Engineer: The target is a colicin immunity protein from Psychrobacter.

Target sequence: MNELIKAELLELRRHILADYQPTKVSIQAMKFLLDYSNEIPYELQSDLHSLIAMDMDEFILPQEECIKIIDRLIAWRS

Starting minibinder: MIKVEYSKDGDVETVRYIKPDGRVVSVTLFPDLPGGPVFRNVDSKDGKLVDVELVVVEDEDDVPAEFEAYQELIAQ

This is the structural model for those sequences.
């Protein structure tokens, strides 16, 4: 895991707890996928897709679900 | 009959193709992401997410056909 990416995920986690903004989460999830598309386990890809689509009203996630997904991504080991 | 919806939020543009069988294809242009413009293609069926694809735009050939078709339709 790139240390800069882990730091960005931790910062995103902090921002979600302080001020939840679905569009910000979506943008950061897109950056993560573009940087790491070939290294992401299949099991995490659907979770990442859910974060990417969550700026859309029909796919918006509760804050707690976003945190669970981000914690899985931070804990991910190659 | 396929329904086509357009929306814009700031500089972010979305075209939705709503099919009668419950499939929806949403194509969104994010023009200001790091690394350049990106198209996000979201496929859903009956309100459930099926797939997401990201395309980084480097030239005209990277523009999704759904986005080009809408632009041609409104240009007539």
């Amino acid at each position: 895991m790139n240390e800069l990416i882990k730091a960005e995920l931790l910062e995103l986690r902090r921002h979600i707890l302080a001020d939840y903004q679905p569009t910000k989460v979506s943008i950061q999830a897109m950056k993560f996928l573009l940087d790491y598309s070939n290294e992401i386990p299949y099991e995490l890809q659907s979770d990442l897709h859910s974060l990417i689509a969550m700026d859309m009203d029909e796919f918006i996630l509760p804050q707690e679900e976003c945190i669970k997904i981000i914690d899985r991504l931070i804990a991910w080991r190659s | 009959m396929i329904k086509v919806e357009y929306s814009k939020d700031g500089d972010v543009e979305t075209v939705r193709y709503i099919k009668p069988d419950g499939r929806v294809v949403s194509v969104t242009l994010f023009p200001d992401l790091p690394g350049g413009p990106v198209f996000r293609n979201v496929d859903s069926k009956d309100g459930k997410l099926v797939d997401v694809e990201l395309v980084v735009v480097e030239d005209e050939d990277d523009v999704p056909a759904e986005f080009e078709a809408y632009q041609e339709l409104i240009a007539q």

Analyst: All structures and binding effects here are computational predictions, with no experimental measurements behind them.

Engineer: Should the binder mutant L33->I + P34->L + E66->R be considered a gain-of-binding variant?

Analyst: Yes, it is predicted to gain binding and becomes the parent. In the binder's loop, P34 rests against target K31, while leucine also reaches target L34. I33 brushes more of that helix, and R66 stays off the target. Elsewhere, binder V42 gains target A53 and V56 loosens from target L34. Extra hydrophobic coverage may help, though no replacement is tested alone.

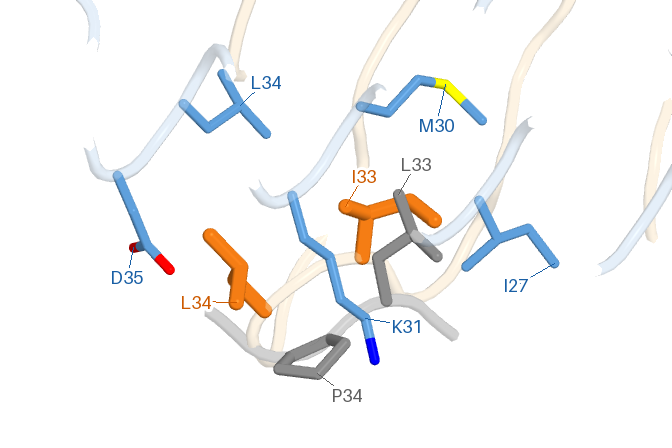
P34->L and L33->I by target I27, M30, K31 and L34, with old side chains gray, new ones orange and target residues blue. Each close-up shows one of several predicted models, with close polar atoms joined by dashes; the text follows the consensus of the predictions, so the two can differ.

Engineer: Give me a call on V38->L + V42->M + G47->M + L54->Y: keep, cut, or indifferent?

Analyst: Cut; predicted binding worsens sharply, with no reliable placement on the target. In the parent's strands, V38 meets target L34, V42 meets target A53, M56 and F59, and L54 lies against target M30, L33, L34 and I52. Every replacement adds bulk, so crowding is plausible.

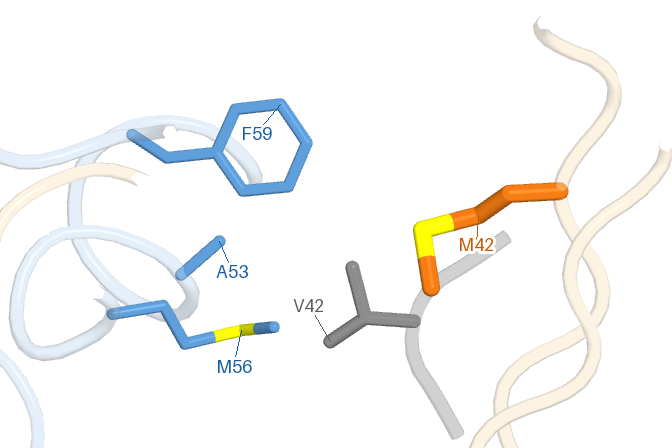
V42->M overlaid on the parent's pose, near target A53, M56 and F59.

Engineer: What does V24->T + D43->Y + V55->A do to binding?

Analyst: It greatly weakens predicted binding, leaving the pose uncertain. None of these strand positions steadily touches the target in the parent, so contacts don't explain it.

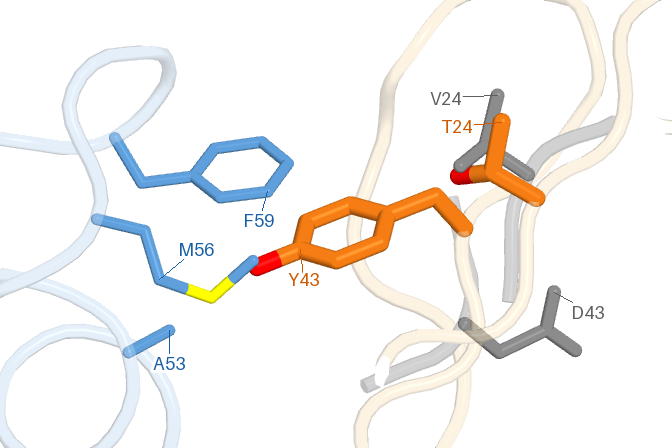
D43->Y and V24->T overlaid on the parent's pose, with target A53, M56 and F59.

Engineer: I'm worried V42->I + D51->T + L54->P might wreck binding. Should I be?

Analyst: Yes, binding is predicted to worsen severely, and no dependable complex emerges. Binder D51 only grazes target H49, but V42 and L54 both cover hydrophobic surface. Proline removes the leucine side chain and a backbone hydrogen-bond donor, which could disrupt the strand.

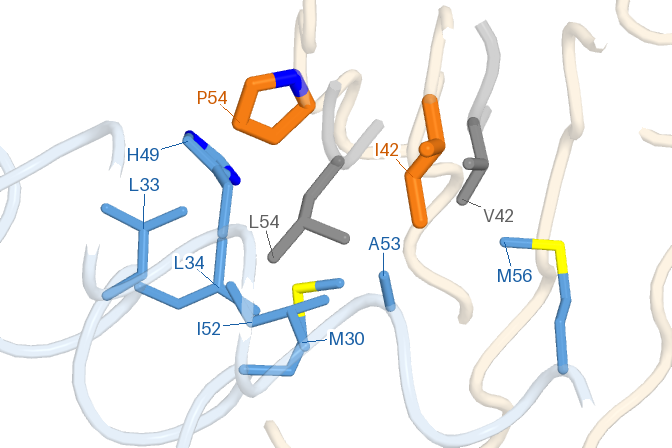
L54->P and V42->I with target M30, L33, L34, I52, A53 and M56.

Engineer: Does R16->L + F30->H + I33->V + L54->A reduce the binder's affinity for the target?

Analyst: Yes, predicted affinity drops steeply, and the docking is unresolved. Leucine cannot keep R16's salt bridge to target E58, histidine is more polar than the F30 beside target M30, and alanine has little of L54's reach. Any of these could contribute.

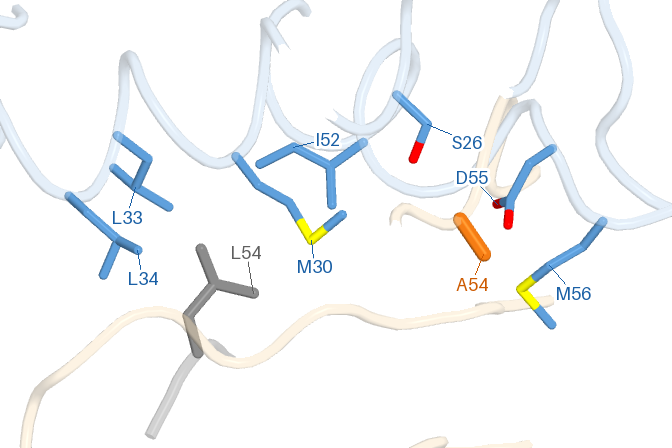
L54->A overlaid on the parent's pose, near target M30, L33, L34 and I52.

Engineer: Is binding gained or reduced with L34->Y + R40->E + K48->Y + L54->A?

Analyst: Much reduced in the prediction, with no trustworthy pose. The parent's R40 hydrogen-bonds to target S26 and the backbone of target I52, and forms a salt bridge with target D55. Glutamate would probably repel that aspartate, though the shortened side chain at binder 54 is also suspect.

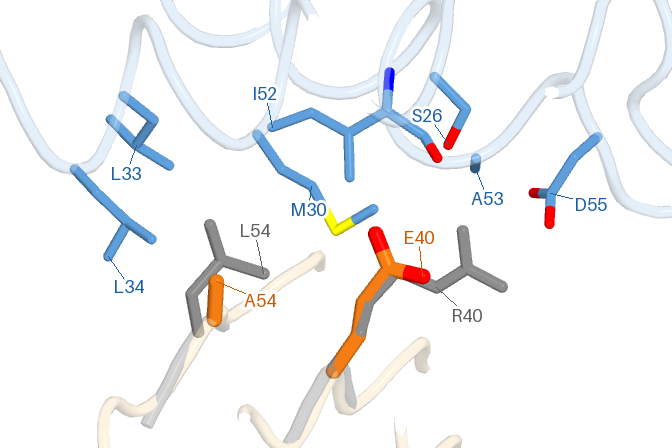
R40->E and L54->A overlaid on the parent's pose, near target S26, M30, I52 and D55.

Engineer: Should S26->E + L49->V + V52->A count as a gain-of-binding mutant?

Analyst: No, it is predicted to lose heavily and has no clear binding position. Binder L49 normally covers target H49, A53 and F59, while V52 covers target H49 and I52. Shrinking both may leave gaps. The new glutamate also adds charge where serine skims target M56.

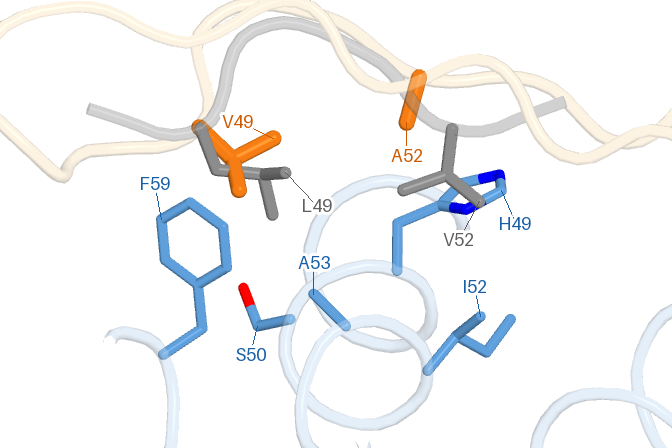
L49->V and V52->A with target H49, I52, A53 and F59.

Engineer: Keep, cut, or indifferent on R16->M + V42->K + L49->V + V56->M?

Analyst: Cut; modelled binding is far worse and the placement doubtful. The mutant gives up the charge that pairs with target E58 and shortens binder L49. It also puts lysine where V42 meets the nonpolar target residues A53, M56 and F59, probably a costly place for a charge.

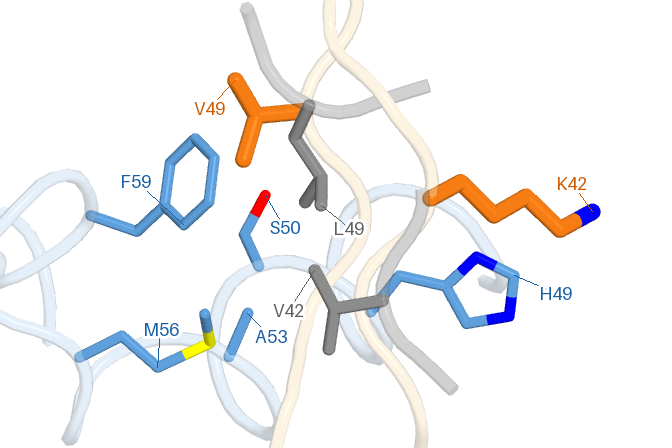
V42->K and L49->V overlaid on the parent's pose, near target H49, A53, M56 and F59.

Engineer: What does F30->L + R40->L + V52->I + L54->V do to binding?

Analyst: It weakens predicted binding drastically, with no convincing complex. Three replacements only reshape hydrophobic side chains facing target M30, I52 and their neighbours. Leucine at binder 40, however, cannot make arginine's side-chain hydrogen bonds or salt bridge. Either shape or lost polarity could matter.

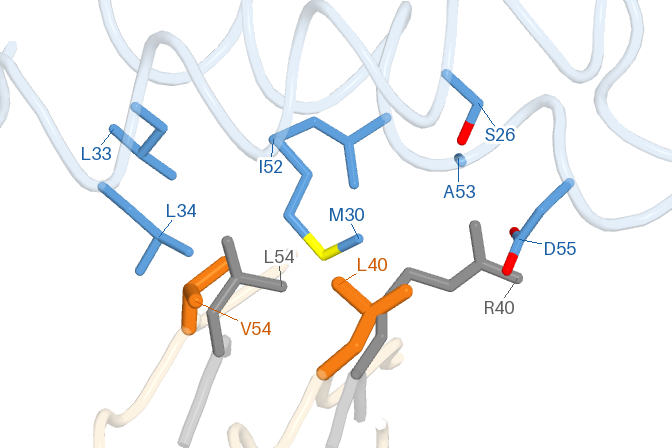
R40->L and L54->V with target S26, M30, L33, I52 and D55.

Engineer: Should I worry about I33->S + L34->F + R40->K + L54->Y?

Analyst: Yes, binding is predicted to worsen, although the mutant still docks. Its K40 preserves arginine's interactions, and F34 extends to target I27 and M30. But S33 only skims target K31, Y54 keeps target L33 and L34 while losing M30 and I52, and binder V38 and V42 lose some packing. Those losses may outweigh the gains.

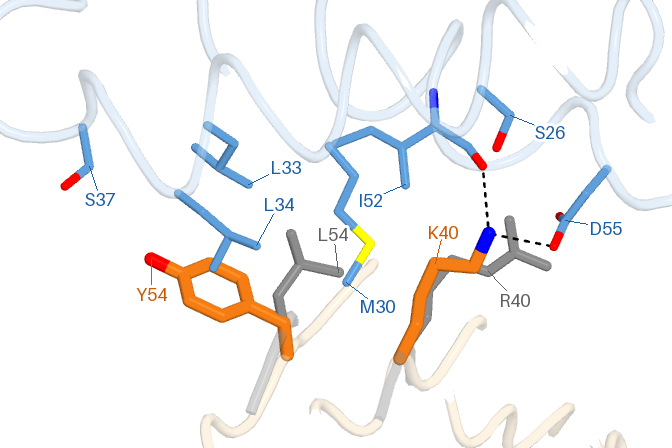
R40->K and L54->Y with target S26, M30, L33, L34, I52 and D55.

Engineer: Does R16->H + R40->W + V42->W + K48->L reduce affinity?

Analyst: Yes, computed affinity falls a long way, and the pose is unreliable. The arginines that pair with target E58 and D55 are both gone, and two tryptophans on one strand may crowd the area around target M56.

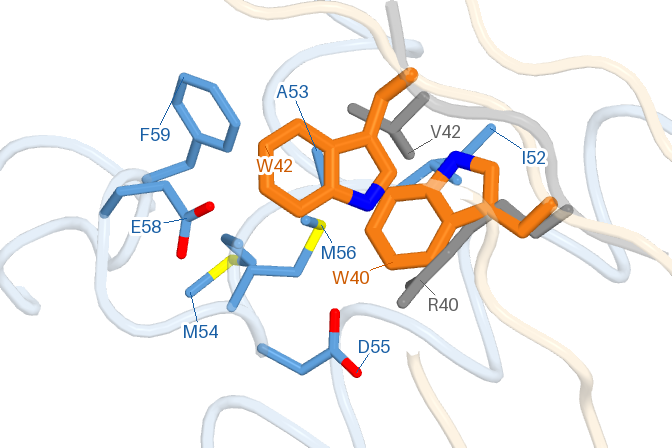
R40->W and V42->W overlaid on the parent's pose, near target I52, D55, M56 and F59.

Engineer: Is binding gained or reduced with S44->A + K48->I + L49->Q + D51->E?

Analyst: Strongly reduced, by prediction, with no settled placement. The parent's S44 and L49 both lie against target F59, while K48 and D51 hardly touch the target. Polar glutamine may be a poor substitute for leucine beside that aromatic ring.

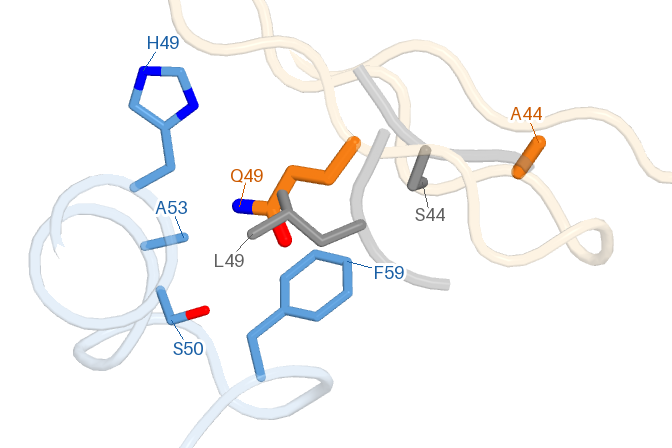
L49->Q and S44->A overlaid on the parent's pose, near target H49, A53 and F59.

Engineer: Is F30->L + R40->W + D51->G a gain-of-binding mutant?

Analyst: No, it shows a large predicted loss and uncertain docking. It removes the binder's aromatic ring from beside target M30 and its positive partner for target D55. Glycine may also loosen the strand, so the cause isn't isolated.

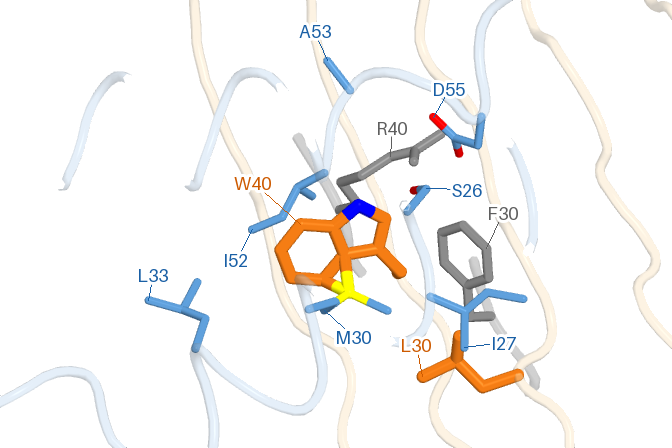
R40->W and F30->L with target S26, M30, I52 and D55.

Engineer: Your call on L34->R + G47->M + L54->V?

Analyst: Cut; expected binding is much worse, without a credible pose. Binder L34 sits against target K31 and L34, where arginine could bring like charges together. Valine may also be too short to span L54's hydrophobic patch.

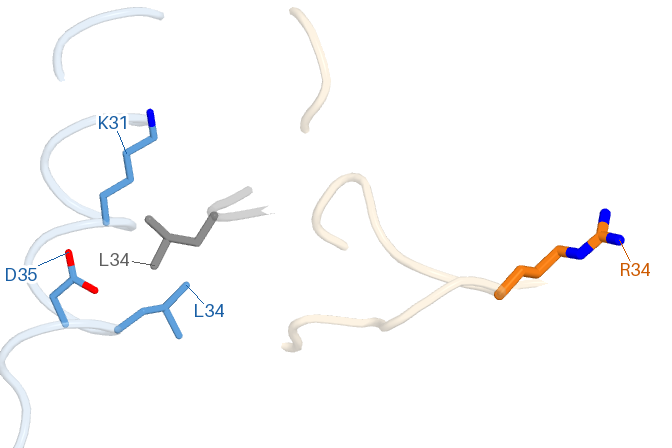
L34->R overlaid on the parent's pose, near target K31, L34 and D35.

Engineer: What does I33->L + L34->D + L49->H + V56->E do to binding?

Analyst: It weakens predicted binding, though a pose remains. The binder's L33 and E56 both sit more firmly against target L34. However, D34 loses target K31 and lies near the like-charged target D35. Histidine at binder 49 keeps none of leucine's steady contacts, and R40 loses its bond to target S26. Repulsion and lost packing plausibly dominate.

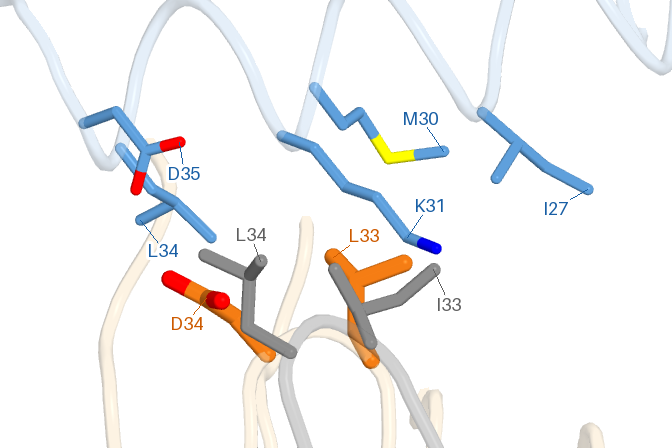
I33->L and L34->D with target M30, K31, L34 and D35.

Engineer: Should I be worried about L34->N + K48->R + L49->F + V52->L?

Analyst: Yes, binding is predicted to worsen greatly, and the placement is unclear. Asparagine puts a polar group by target L34, while the larger side chains at binder 49 and 52 may overfill the space around target H49.

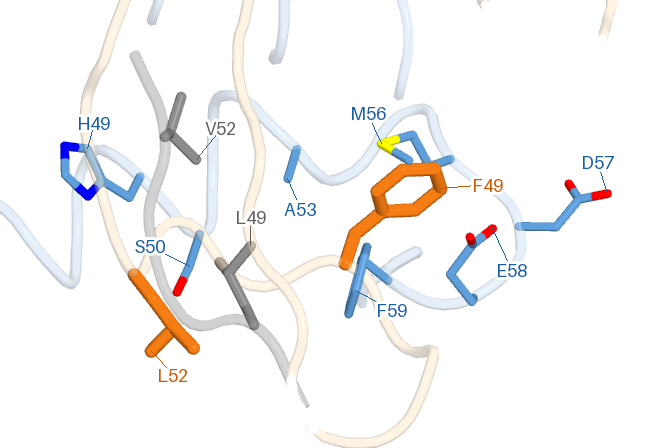
L49->F and V52->L overlaid on the parent's pose, near target H49, A53 and F59.

Engineer: Does K19->F + D32->E + G36->K + N41->I reduce affinity?

Analyst: No, it raises predicted affinity, and this mutant becomes the parent. None of these positions steadily touches the target before or after. Binder I33 settles against target M30 and V56 against target L34, while V38, R40 and V42 lose some packing. Contacts don't clearly explain the gain; an indirect effect on the sheet or loop is possible.

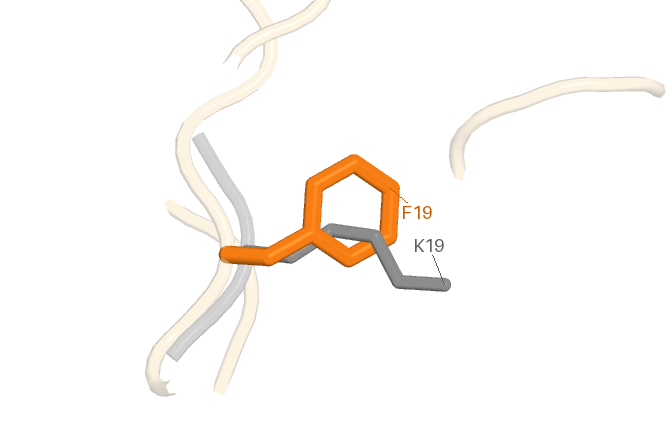
K19->F, with no target residue close enough to be drawn.

Engineer: Is binding gained or reduced with V24->T + D43->Y + V55->A on this parent?

Analyst: Neither; predicted binding is about unchanged, so the parent stays. These positions remain off the interface, and binder R40 trades packing against target M56 for M30. The same replacements fare far worse on the previous parent, so such losses can depend on background and need not mark a critical contact.

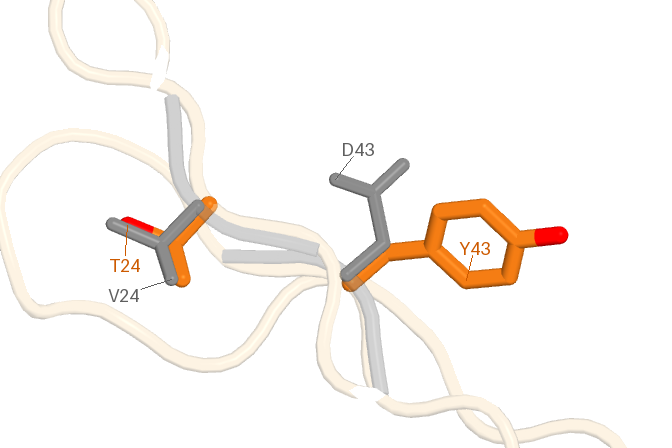
V24->T and D43->Y, with no target residue close enough to be drawn.

Engineer: Which design comes out best?

Analyst: The one carrying L33->I + P34->L + E66->R and K19->F + D32->E + G36->K + N41->I. Its predicted binding is far better than the start's, with a confidently modelled interface.

Final sequence: MIKVEYSKDGDVETVRYIFPDGRVVSVTLFPEILGKPVFRIVDSKDGKLVDVELVVVEDEDDVPARFEAYQELIAQ

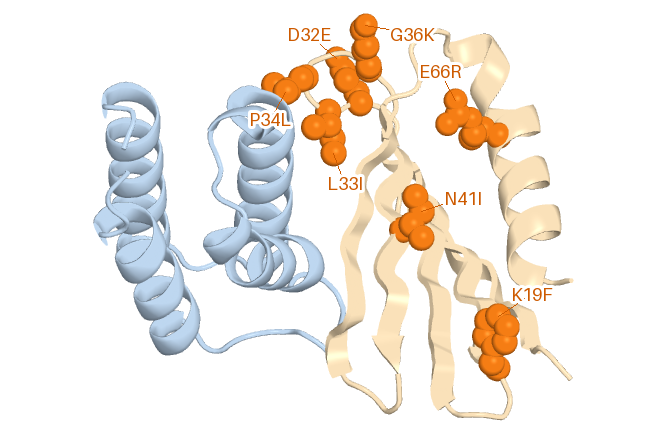
The final complex, with the target pale blue, the binder pale orange and side chains changed from the start as orange spheres.

Engineer: What does this target want from a binder?

Analyst: The predictions favor a close-fitting hydrophobic face. Binder L54 covers target M30, L33, L34 and I52, supported by F30, I33, L34 and V56. Binder L49 and V52 flank target H49, with V42 against target M56, and S44 and L49 against target F59. They also favor positive partners for the target's acids: R16 for E58, and R40 for D55, with hydrogen bonds to target S26 and the I52 backbone. Lysine can keep those contacts at binder 40, though only seen in a mutant that fares worse.

They disfavor losing those positive charges, placing polar or charged side chains at binder 34 or 49, and enlarging V42 or resizing L49, V52 or L54. Because every mutant combines replacements, each positional preference remains an inference.